Q: The target is the small ribosomal subunit protein uS15c from Zygnematales.

Target sequence: MIQYCLLAKHSLFFEKQGSIEAQIASLTHRVIKLSLHLKNQKKDYASQRGLRKILGKRKRLLIYLLNTNPIQYEYLIKQLGIRGPKIESV

Starting nanobody binder, numbered sequentially: QVQLQESGGGLVQAGGSLRLSCAVSGSTLIELNIDWYRQAPGKQRELVASLSRDGGANYADSVKGRFTITRDNAKNTVYLQMNSLKPEDTAVYYCHALFRSRGNPTRLYRYWGQGTQVTVSS

Modelled complex:
């Protein structure tokens, strides 16, 4: 928890507001907050739906970053401690 | 099925140059993000250079200014020009591709080549 808060501060402070990296970081903090809420409110279906929407948006932004700058993508997911989207191996 | 075939590896003295090629079959380059990874003995595979579908090139700090990734769409081939080679560049170099499904842009497919050995002697 503290690590995510510190990383968010650094990301927002050193990145342009509205950049794809800042947006992904912001959505990640919202995911953490909603996930903690849902641990105590297991039947809050509105929040469960909201979480799925945020995860979907973050997934799309992660895929965009992966396709445009995969070096920055790998850095960002490591800093935020998240897993990237599923990639099928043939 | 997309297939990737690397070539151009070999033995070279420090300060020398090599050009790696990645021939692509089963798809066109315009549908793919093509990257080069490398793996030195005892180390994890690392991303070295990437070339997005729109032509943007990005490099790891360790190779920036020395390596250049380009493509030739007519030959369906991506190249990695490696200049000012150092012994630390010794590794197996892998061509890597990401393909986005045409109907669903959130569905990604990954392909690897077999790799080509680059050895840089002192």
């Amino acid at each position: 928890m503290i690590q995510y808060c510190l990383l968010a501060k650094h990301s927002l402070f050193f990145e342009k507001q509205g950049s794809i990296e800042a947006q992904i970081a912001s959505l990640t903090h919202r995911v953490i907050k909603l996930s903690l809420h849902l641990k105590n409110q297991k039947k809050d279906y509105a929040s469960q739906r909201g979480l799925r929407k945020i995860l979907g948006k973050r997934k799309r932004l992660l895929i965009y970053l992966l396709n445009t700058n995969p070096i920055q993508y790998e850095y960002l997911i490591k800093q935020l401690g998240i897993r990237g989207p599923k990639i099928e191996s043939v | 099925q997309v297939q990737l075939q690397e070539s151009g590896g070999g033995l070279v003295q420090a300060g020398g140059s090599l050009r790696l090629s990645c021939a692509v079959s089963g798809s066109t380059l315009i549908e793919l993000n093509i990257d080069w990874y490398r793996q030195a003995p005892g180390k994890q595979r690392e991303l070295v250079a990437s070339l997005s579908r729109d032509g943007g090139a990005n490099y790891a700090d360790s190779v920036k200014g020395r390596f250049t990734i380009t493509r030739d769409n007519a030959k369906n081939t991506v190249y990695l020009q490696m200049n000012s080679l150092k012994p630390e560049d010794t590794a197996v170099y892998y061509c890597h591709a990401l393909f986005r499904s045409r109907g669903n842009p959130t569905r990604l497919y990954r392909y690897w080549g077999q790799g080509t050995q680059v050895t840089v002697s002192s």

A: All structures and binding outcomes here are computed predictions, with no affinity measurements behind them.

Q: The binder's Asn33, in CDR1, packs against target Asn67 and hydrogen-bonds to its side chain and backbone. Would Asn33Gly make the complex more or less stable?

A: Less stable, by prediction. No reliable binding pose emerges, probably because glycine has no side chain to make those contacts. The starting design remains the running best.

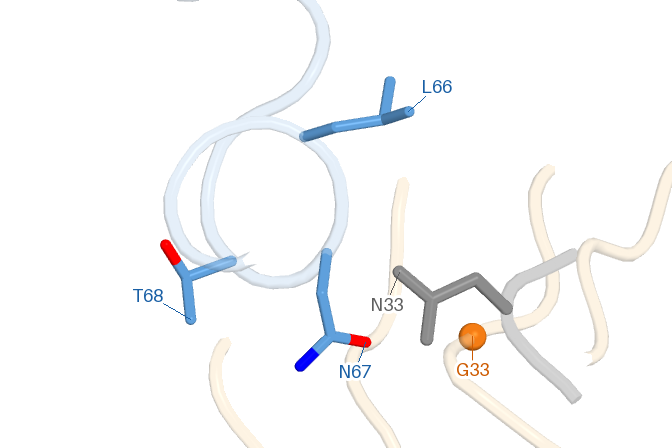
Asn33Gly near target Leu66, Asn67 and Thr68, with the old side chain gray, the new residue orange and the target blue. In every panel, a dashed line is a polar contact in that particular model; the text follows the consensus of the predictions, so the two can differ.

Q: In CDR3, Arg110 rests on target Ile87 and pairs backbone to backbone with Glu88. Is the interaction likely to be reinforced by Arg110Tyr?

A: No, likely badly undermined, and the binder's placement becomes uncertain. Tyrosine could offer the same backbone bond, so the loss may involve arginine's flexibility or its positive charge near the acidic Glu88.

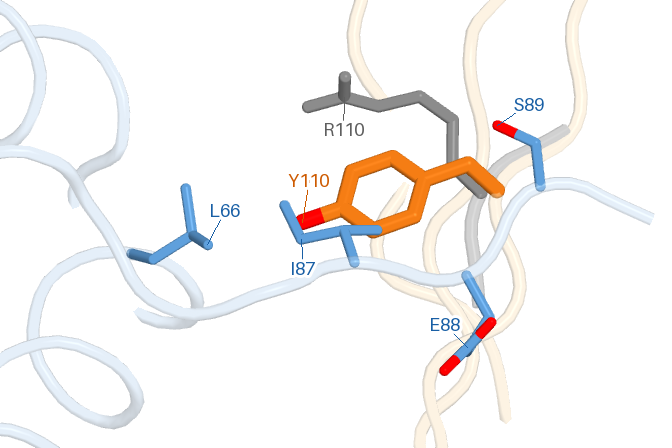
Arg110Tyr overlaid on the earlier pose, with target Leu66, Ile87, Glu88 and Ser89.

Q: Its neighbor Tyr109 lies against target Glu88. What's the likely effect of Tyr109Phe?

A: Likely no real change in binding. Phenylalanine packs there too, suggesting the hydroxyl is dispensable. Binder Ser52 gains contact with target Thr68 and binder Arg107 forms a salt bridge with Glu88, while Asn33 loses its bond to the Asn67 side chain. The substitution is not kept.

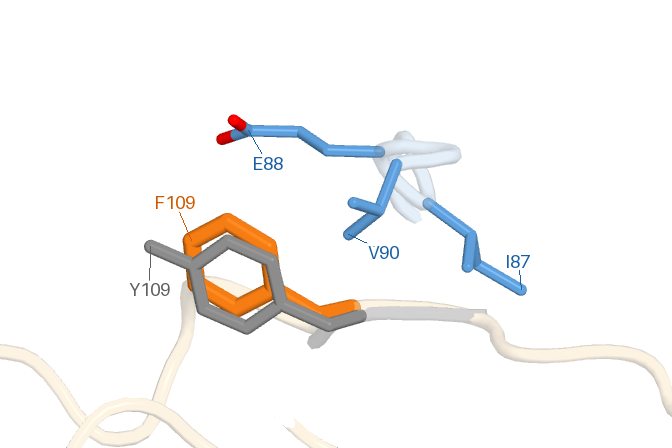
Tyr109Phe with target Ile87, Glu88 and Val90.

Q: Binder Asp35 in CDR1 grazes target Pro70, and Arg100 in CDR3 grazes Ile63 and Asn67. Asn58 in CDR2 packs against target Asn69 and hydrogen-bonds to it and the Thr68 backbone. Would Asp35Glu/Asn58Glu/Arg100Tyr make the complex more or less stable?

A: Much less stable in the prediction, with no dependable pose. Glutamate at 58 cannot donate hydrogen bonds as asparagine does, but any of the three substitutions could be responsible.

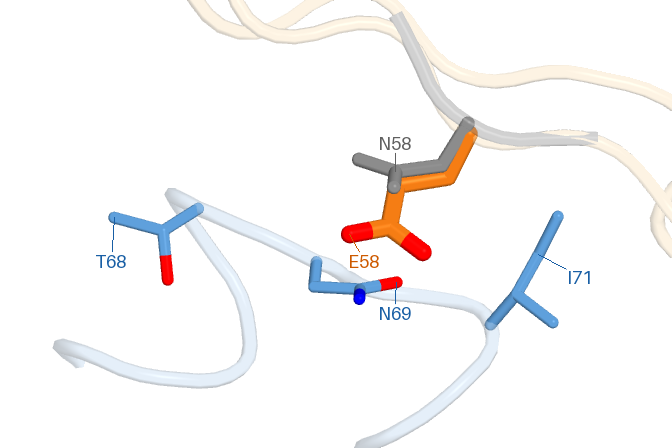
Asn58Glu overlaid on the earlier pose, with target Thr68, Asn69 and Ile71.

Q: Tyr111 in CDR3 packs against Val90, the target's last residue. Is the interaction likely to be reinforced by Tyr111Lys?

A: Yes, likely reinforced, and this variant becomes the running best. Lysine keeps the packing and adds a hydrogen bond to the Val90 backbone, where its positive charge may suit the chain's terminal carboxylate. Nearby, binder Phe99 now meets Val90, Arg110 meets Ser89, and Arg107 forms a salt bridge with Glu88.

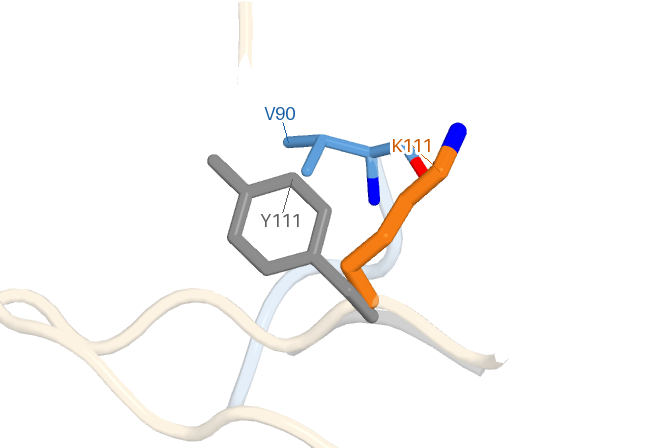
Tyr111Lys with target Val90.

Q: In this running best, binder Asn58 simply packs against target Asn69. What's the likely effect of Asn58Ser?

A: Likely no real change in binding, so Asn58 stays. Serine only brushes target Asn69, Pro70 and Ile71, which suggests that close packing here contributes little.

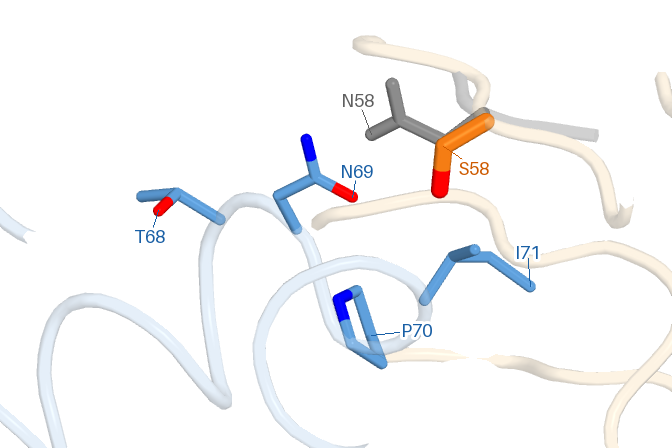
Asn58Ser with target Thr68, Asn69, Pro70 and Ile71.

Q: Ser50 in CDR2 sits against target Pro70. Would Ser50Ile make the complex more or less stable?

A: Far less stable, as modelled, and no convincing pose is found. A bulky, branched side chain probably cannot fit where serine meets the rigid proline ring.

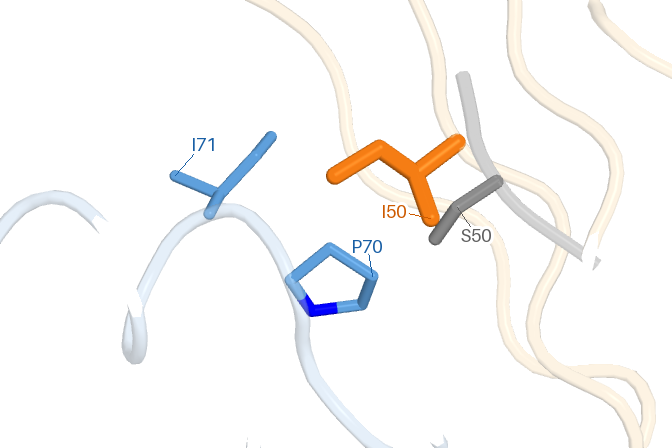
Ser50Ile with target Pro70 and Ile71.

Q: Binder Asn58 touches target Asn69, and Arg107 has its salt bridge with Glu88. Arg110 packs against Ile87 and Ser89 and pairs with the backbones of Glu88 and Val90. Is the interaction likely to be reinforced by Asn58Glu/Arg107Leu/Arg110Lys?

A: No, likely severely undermined, leaving the pose unresolved. Leucine cannot form the salt bridge, and lysine keeps arginine's charge but loses its broad, bond-donating tip. Their effects cannot be separated from that of Asn58Glu.

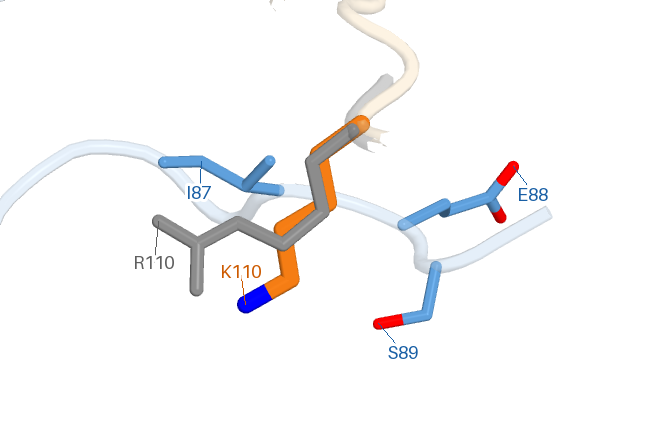
Arg110Lys overlaid on the earlier pose, with target Ile87, Glu88 and Ser89.

Q: Ser52 in CDR2 skims target Asn67 and Thr68. Leu108 in CDR3 packs against Ile63, Pro85 and Ile87 and pairs with the Glu88 backbone, while Tyr109 lies on Glu88 and Val90. What's the likely effect of Ser52Asn/Leu108Gln/Tyr109Phe?

A: Likely a gain in binding, and all three are carried forward. Asn52 packs against target Thr68 and hydrogen-bonds to its backbone. Gln108 gives up Pro85 but keeps the other contacts and adds a hydrogen bond to Asn67, while Phe109 packs as tyrosine did. Binder Arg53 also bonds to Asn67, as Asn33 lets go of that side chain. Since Tyr109Phe alone looked neutral earlier, the new amides are plausible contributors, though neither is isolated.

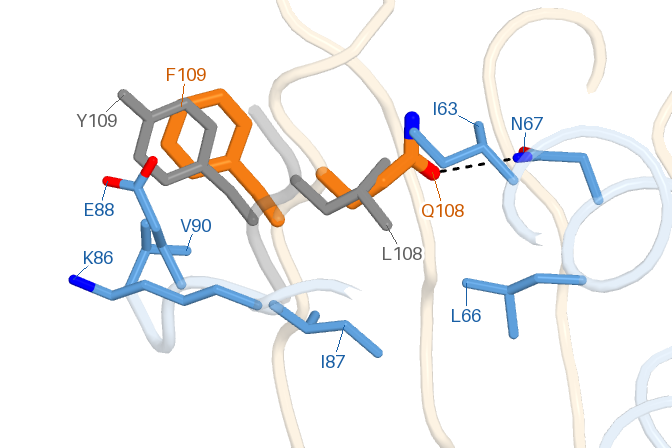
Leu108Gln/Tyr109Phe with target Ile63, Leu66, Asn67, Ile87, Glu88 and Val90.

Q: Binder Asn33 still packs against target Asn67 and bonds to its backbone. Would Asn33Asp make the complex more or less stable?

A: Much less stable, by prediction, without a trustworthy pose. Aspartate has nearly the same shape but is charged and cannot donate a hydrogen bond, probably a poor match for a backbone carbonyl.

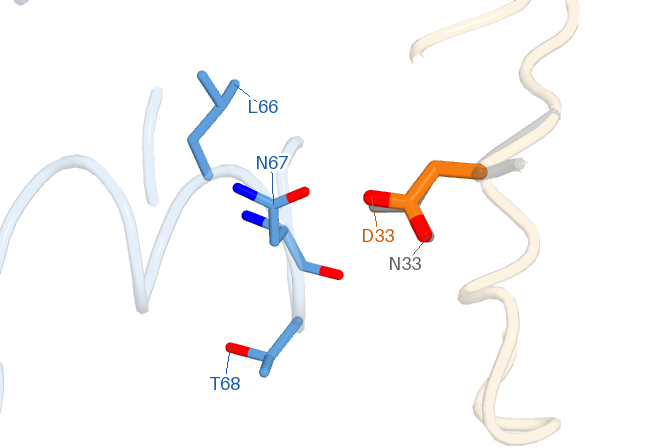
Asn33Asp overlaid on the earlier pose, with target Leu66, Asn67 and Thr68.

Q: Is the interaction likely to be reinforced by Asn33Ser, at that same contact with target Asn67?

A: No, likely greatly undermined. Serine keeps the bond to the backbone but loses the packing. Although binder Gln108 gains contact with Leu66, Arg53 loses Asn67, Leu98 loses Ile87 and Thr106 loses Ile63. The hydrogen bond alone seems insufficient, and asparagine's bulk may help seat the surrounding loops.

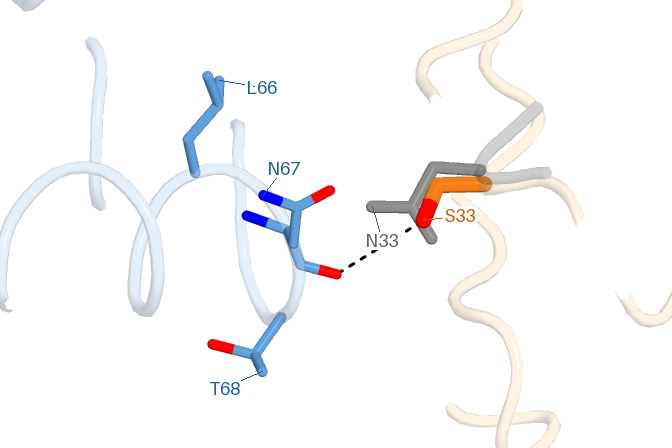
Asn33Ser with target Leu66, Asn67 and Thr68.

Q: What's the likely effect of Asn33Tyr, again facing target Asn67?

A: Likely a large loss in binding, with no settled pose. The ring is probably too big for a site that seems to need both asparagine's size and its amide. Asn33 stays.

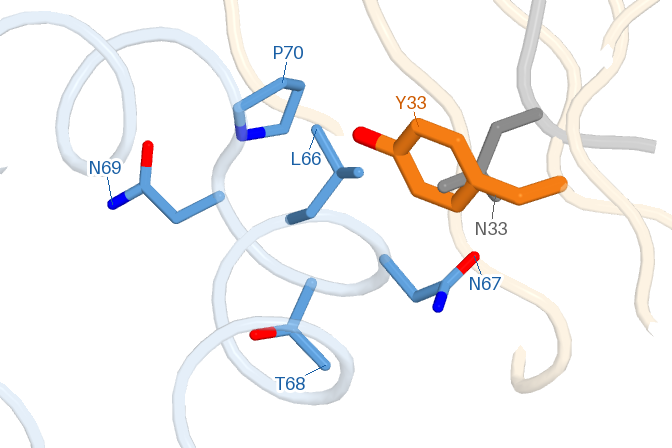
Asn33Tyr with target residues Leu66 through Pro70.

Q: Asp54 in CDR2 has no lasting contact with the target. Would Asp54Ser make the complex more or less stable?

A: More stable, as predicted, making this the running best. Serine makes no lasting contact either, so the contacts don't explain the gain. A change in loop shape or overall charge is possible.

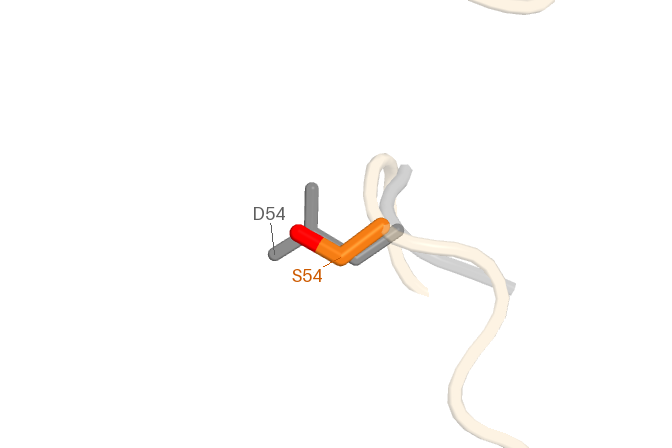
Asp54Ser, with no target residue close enough to be drawn.

Q: Binder Asp35 grazes target Pro70, Ser50 packs against it, and Arg110 runs along Ile87 to Val90. Is the interaction likely to be reinforced by Asp35Thr/Ser50Thr/Arg110Tyr?

A: No, likely heavily undermined. Yet both threonines keep the old contacts, and Tyr110 retains the packing and backbone pairing while adding contact with Glu88. The contacts offer no explanation, though Arg110Tyr also fared poorly alone.

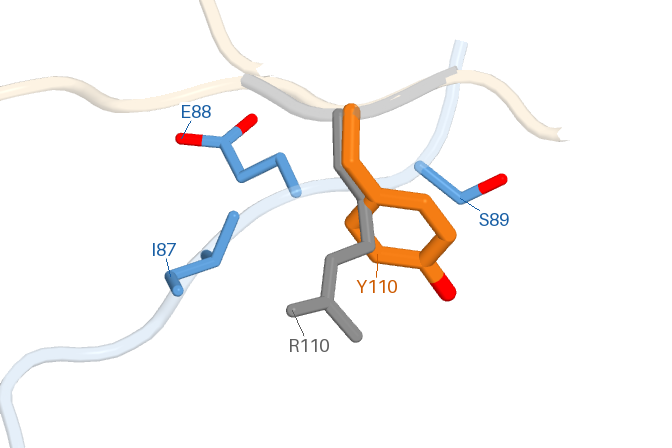
Arg110Tyr with target Ile87, Glu88 and Ser89.

Q: Binder Ser50 touches target Pro70. Asn58 here packs against Asn69 and hydrogen-bonds to it and the Thr68 backbone, and Phe109 lies on Glu88 and Val90. What's the likely effect of Ser50Lys/Asn58Thr/Phe109Tyr?

A: Likely a large loss in binding, and no credible pose remains. Tyrosine at 109 and a small residue at 58 were tolerated earlier, so the long lysine crowding Pro70 is the main suspect, though it is not tested alone.

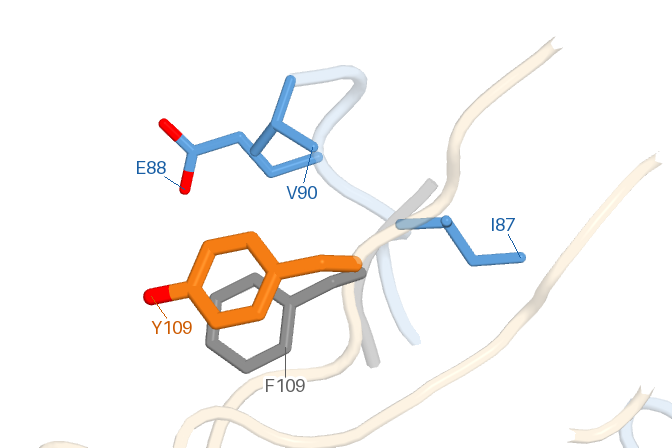
Phe109Tyr with target Ile87, Glu88 and Val90.

Q: Leu98 in CDR3 packs against target Leu66 and Ile87. Would Leu98Lys make the complex more or less stable?

A: Less stable in the prediction, so leucine stays. Lysine keeps Leu66 but loses Ile87, and binder Asn33 regains its bond to the Asn67 side chain. A charged tip probably suits this hydrophobic patch poorly.

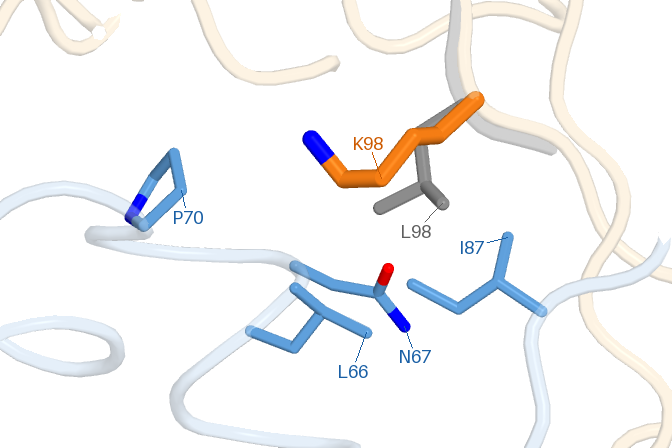
Leu98Lys with target Leu66, Asn67, Pro70 and Ile87.

Q: Binder Asn52 packs against target Thr68 and bonds to its backbone, and Phe99 rests on Val90. Gln108 bonds to Asn67, touches Ile87 and pairs with the Glu88 backbone. Is the interaction likely to be reinforced by Asn52Thr/Phe99Tyr/Gln108Leu?

A: No, likely undermined. Thr52 still packs but loses its hydrogen bond, and Tyr99 only brushes Val90. Leu108 trades the Asn67 bond for contact with Ile63, while binder Asn58 gains contact with Ile71. This fits the idea that the amides at 52 and 108 help, without isolating either.

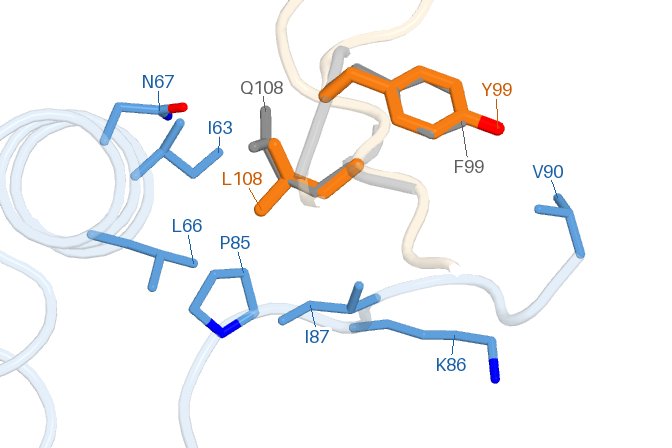
Gln108Leu/Phe99Tyr with target Ile63, Leu66, Asn67, Ile87 and Val90.

Q: What's the likely effect of Ser50Arg, where the binder's serine meets target Pro70?

A: Likely a large loss in binding, with no clear placement of the binder. Every larger residue tried here, alone or in combination, comes with a steep predicted loss, suggesting there is little room.

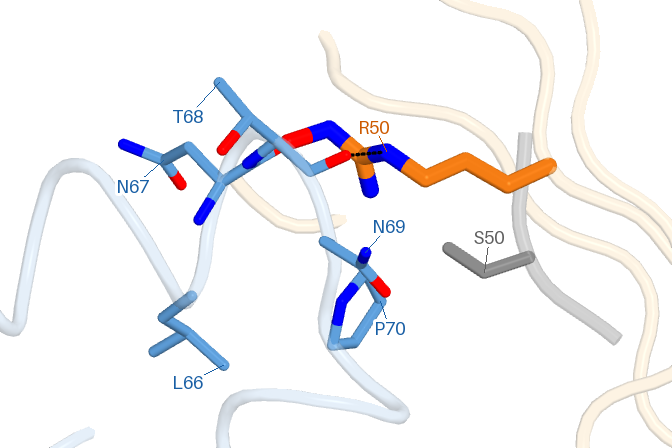
Ser50Arg with target residues Leu66 through Pro70.

Q: Tyr59 in CDR2 skims target Ile71, and Thr106 in CDR3 packs against Ile63. Gln108 holds Asn67, Ile87 and the Glu88 backbone. Would Tyr59Met/Thr106His/Gln108Trp make the complex more or less stable?

A: Far less stable, as modelled. Met59 still skims Ile71, but His106 loses steady contact. Trp108 keeps the backbone pairing and packs against Leu66, Asn67 and Ile87, without the bond to Asn67. Binder Asn33 loses its bond to the Asn67 backbone, Asn52 its packing on Thr68, and Phe99 its contact with Val90. The larger rings may push the loops out of position, though no single substitution can be blamed.

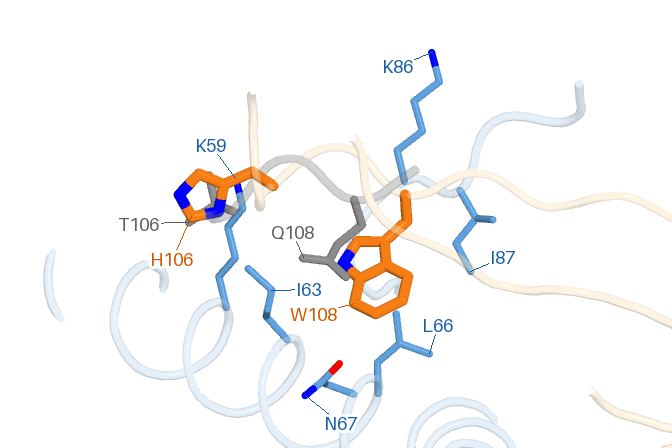
Gln108Trp/Thr106His with target Lys59, Ile63, Leu66, Asn67 and Ile87.

Q: Which design is best overall?

A: The one carrying Ser52Asn/Asp54Ser/Leu108Gln/Tyr109Phe/Tyr111Lys, which has a confidently modelled interface and is predicted to bind far better than the start.

Final sequence: QVQLQESGGGLVQAGGSLRLSCAVSGSTLIELNIDWYRQAPGKQRELVASLNRSGGANYADSVKGRFTITRDNAKNTVYLQMNSLKPEDTAVYYCHALFRSRGNPTRQFRKWGQGTQVTVSS

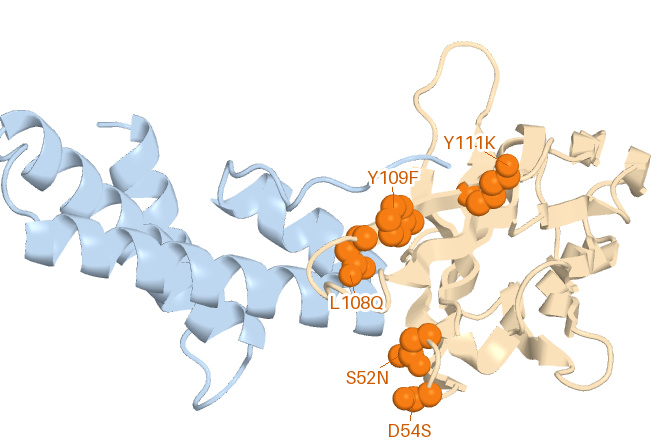
The final complex, with the target pale blue, the binder pale orange and side chains that differ from the start as orange spheres.

Q: What does this target want from a binder?

A: Along the target's helices, the predictions favor modestly sized amides around Asn67, Thr68 and Asn69. Asparagine at binder position 33 has the strongest support. Asn52 and Gln108 are supported only in combination, and position 58 also tolerates serine. Target Pro70 favors a small serine at 50, and the hydrophobic Leu66 and Ile87 favor leucine at 98. Binder Thr106 covers Ile63. The framework's Leu47 packs against Pro70, Ile71 and Glu74, and Tyr37 bonds to Glu74, though neither is varied.

Along the target's tail, from Ile87 to Val90, the predictions favor backbone pairing through binder positions 108 and 110, with positive side chains at Arg107, Arg110 and Lys111 and aromatic packing from 99 and 109. Away from the contacts, they prefer serine to aspartate at 54. They argue against replacing Asn33, enlarging Ser50, putting lysine at 98 or putting tyrosine at 110.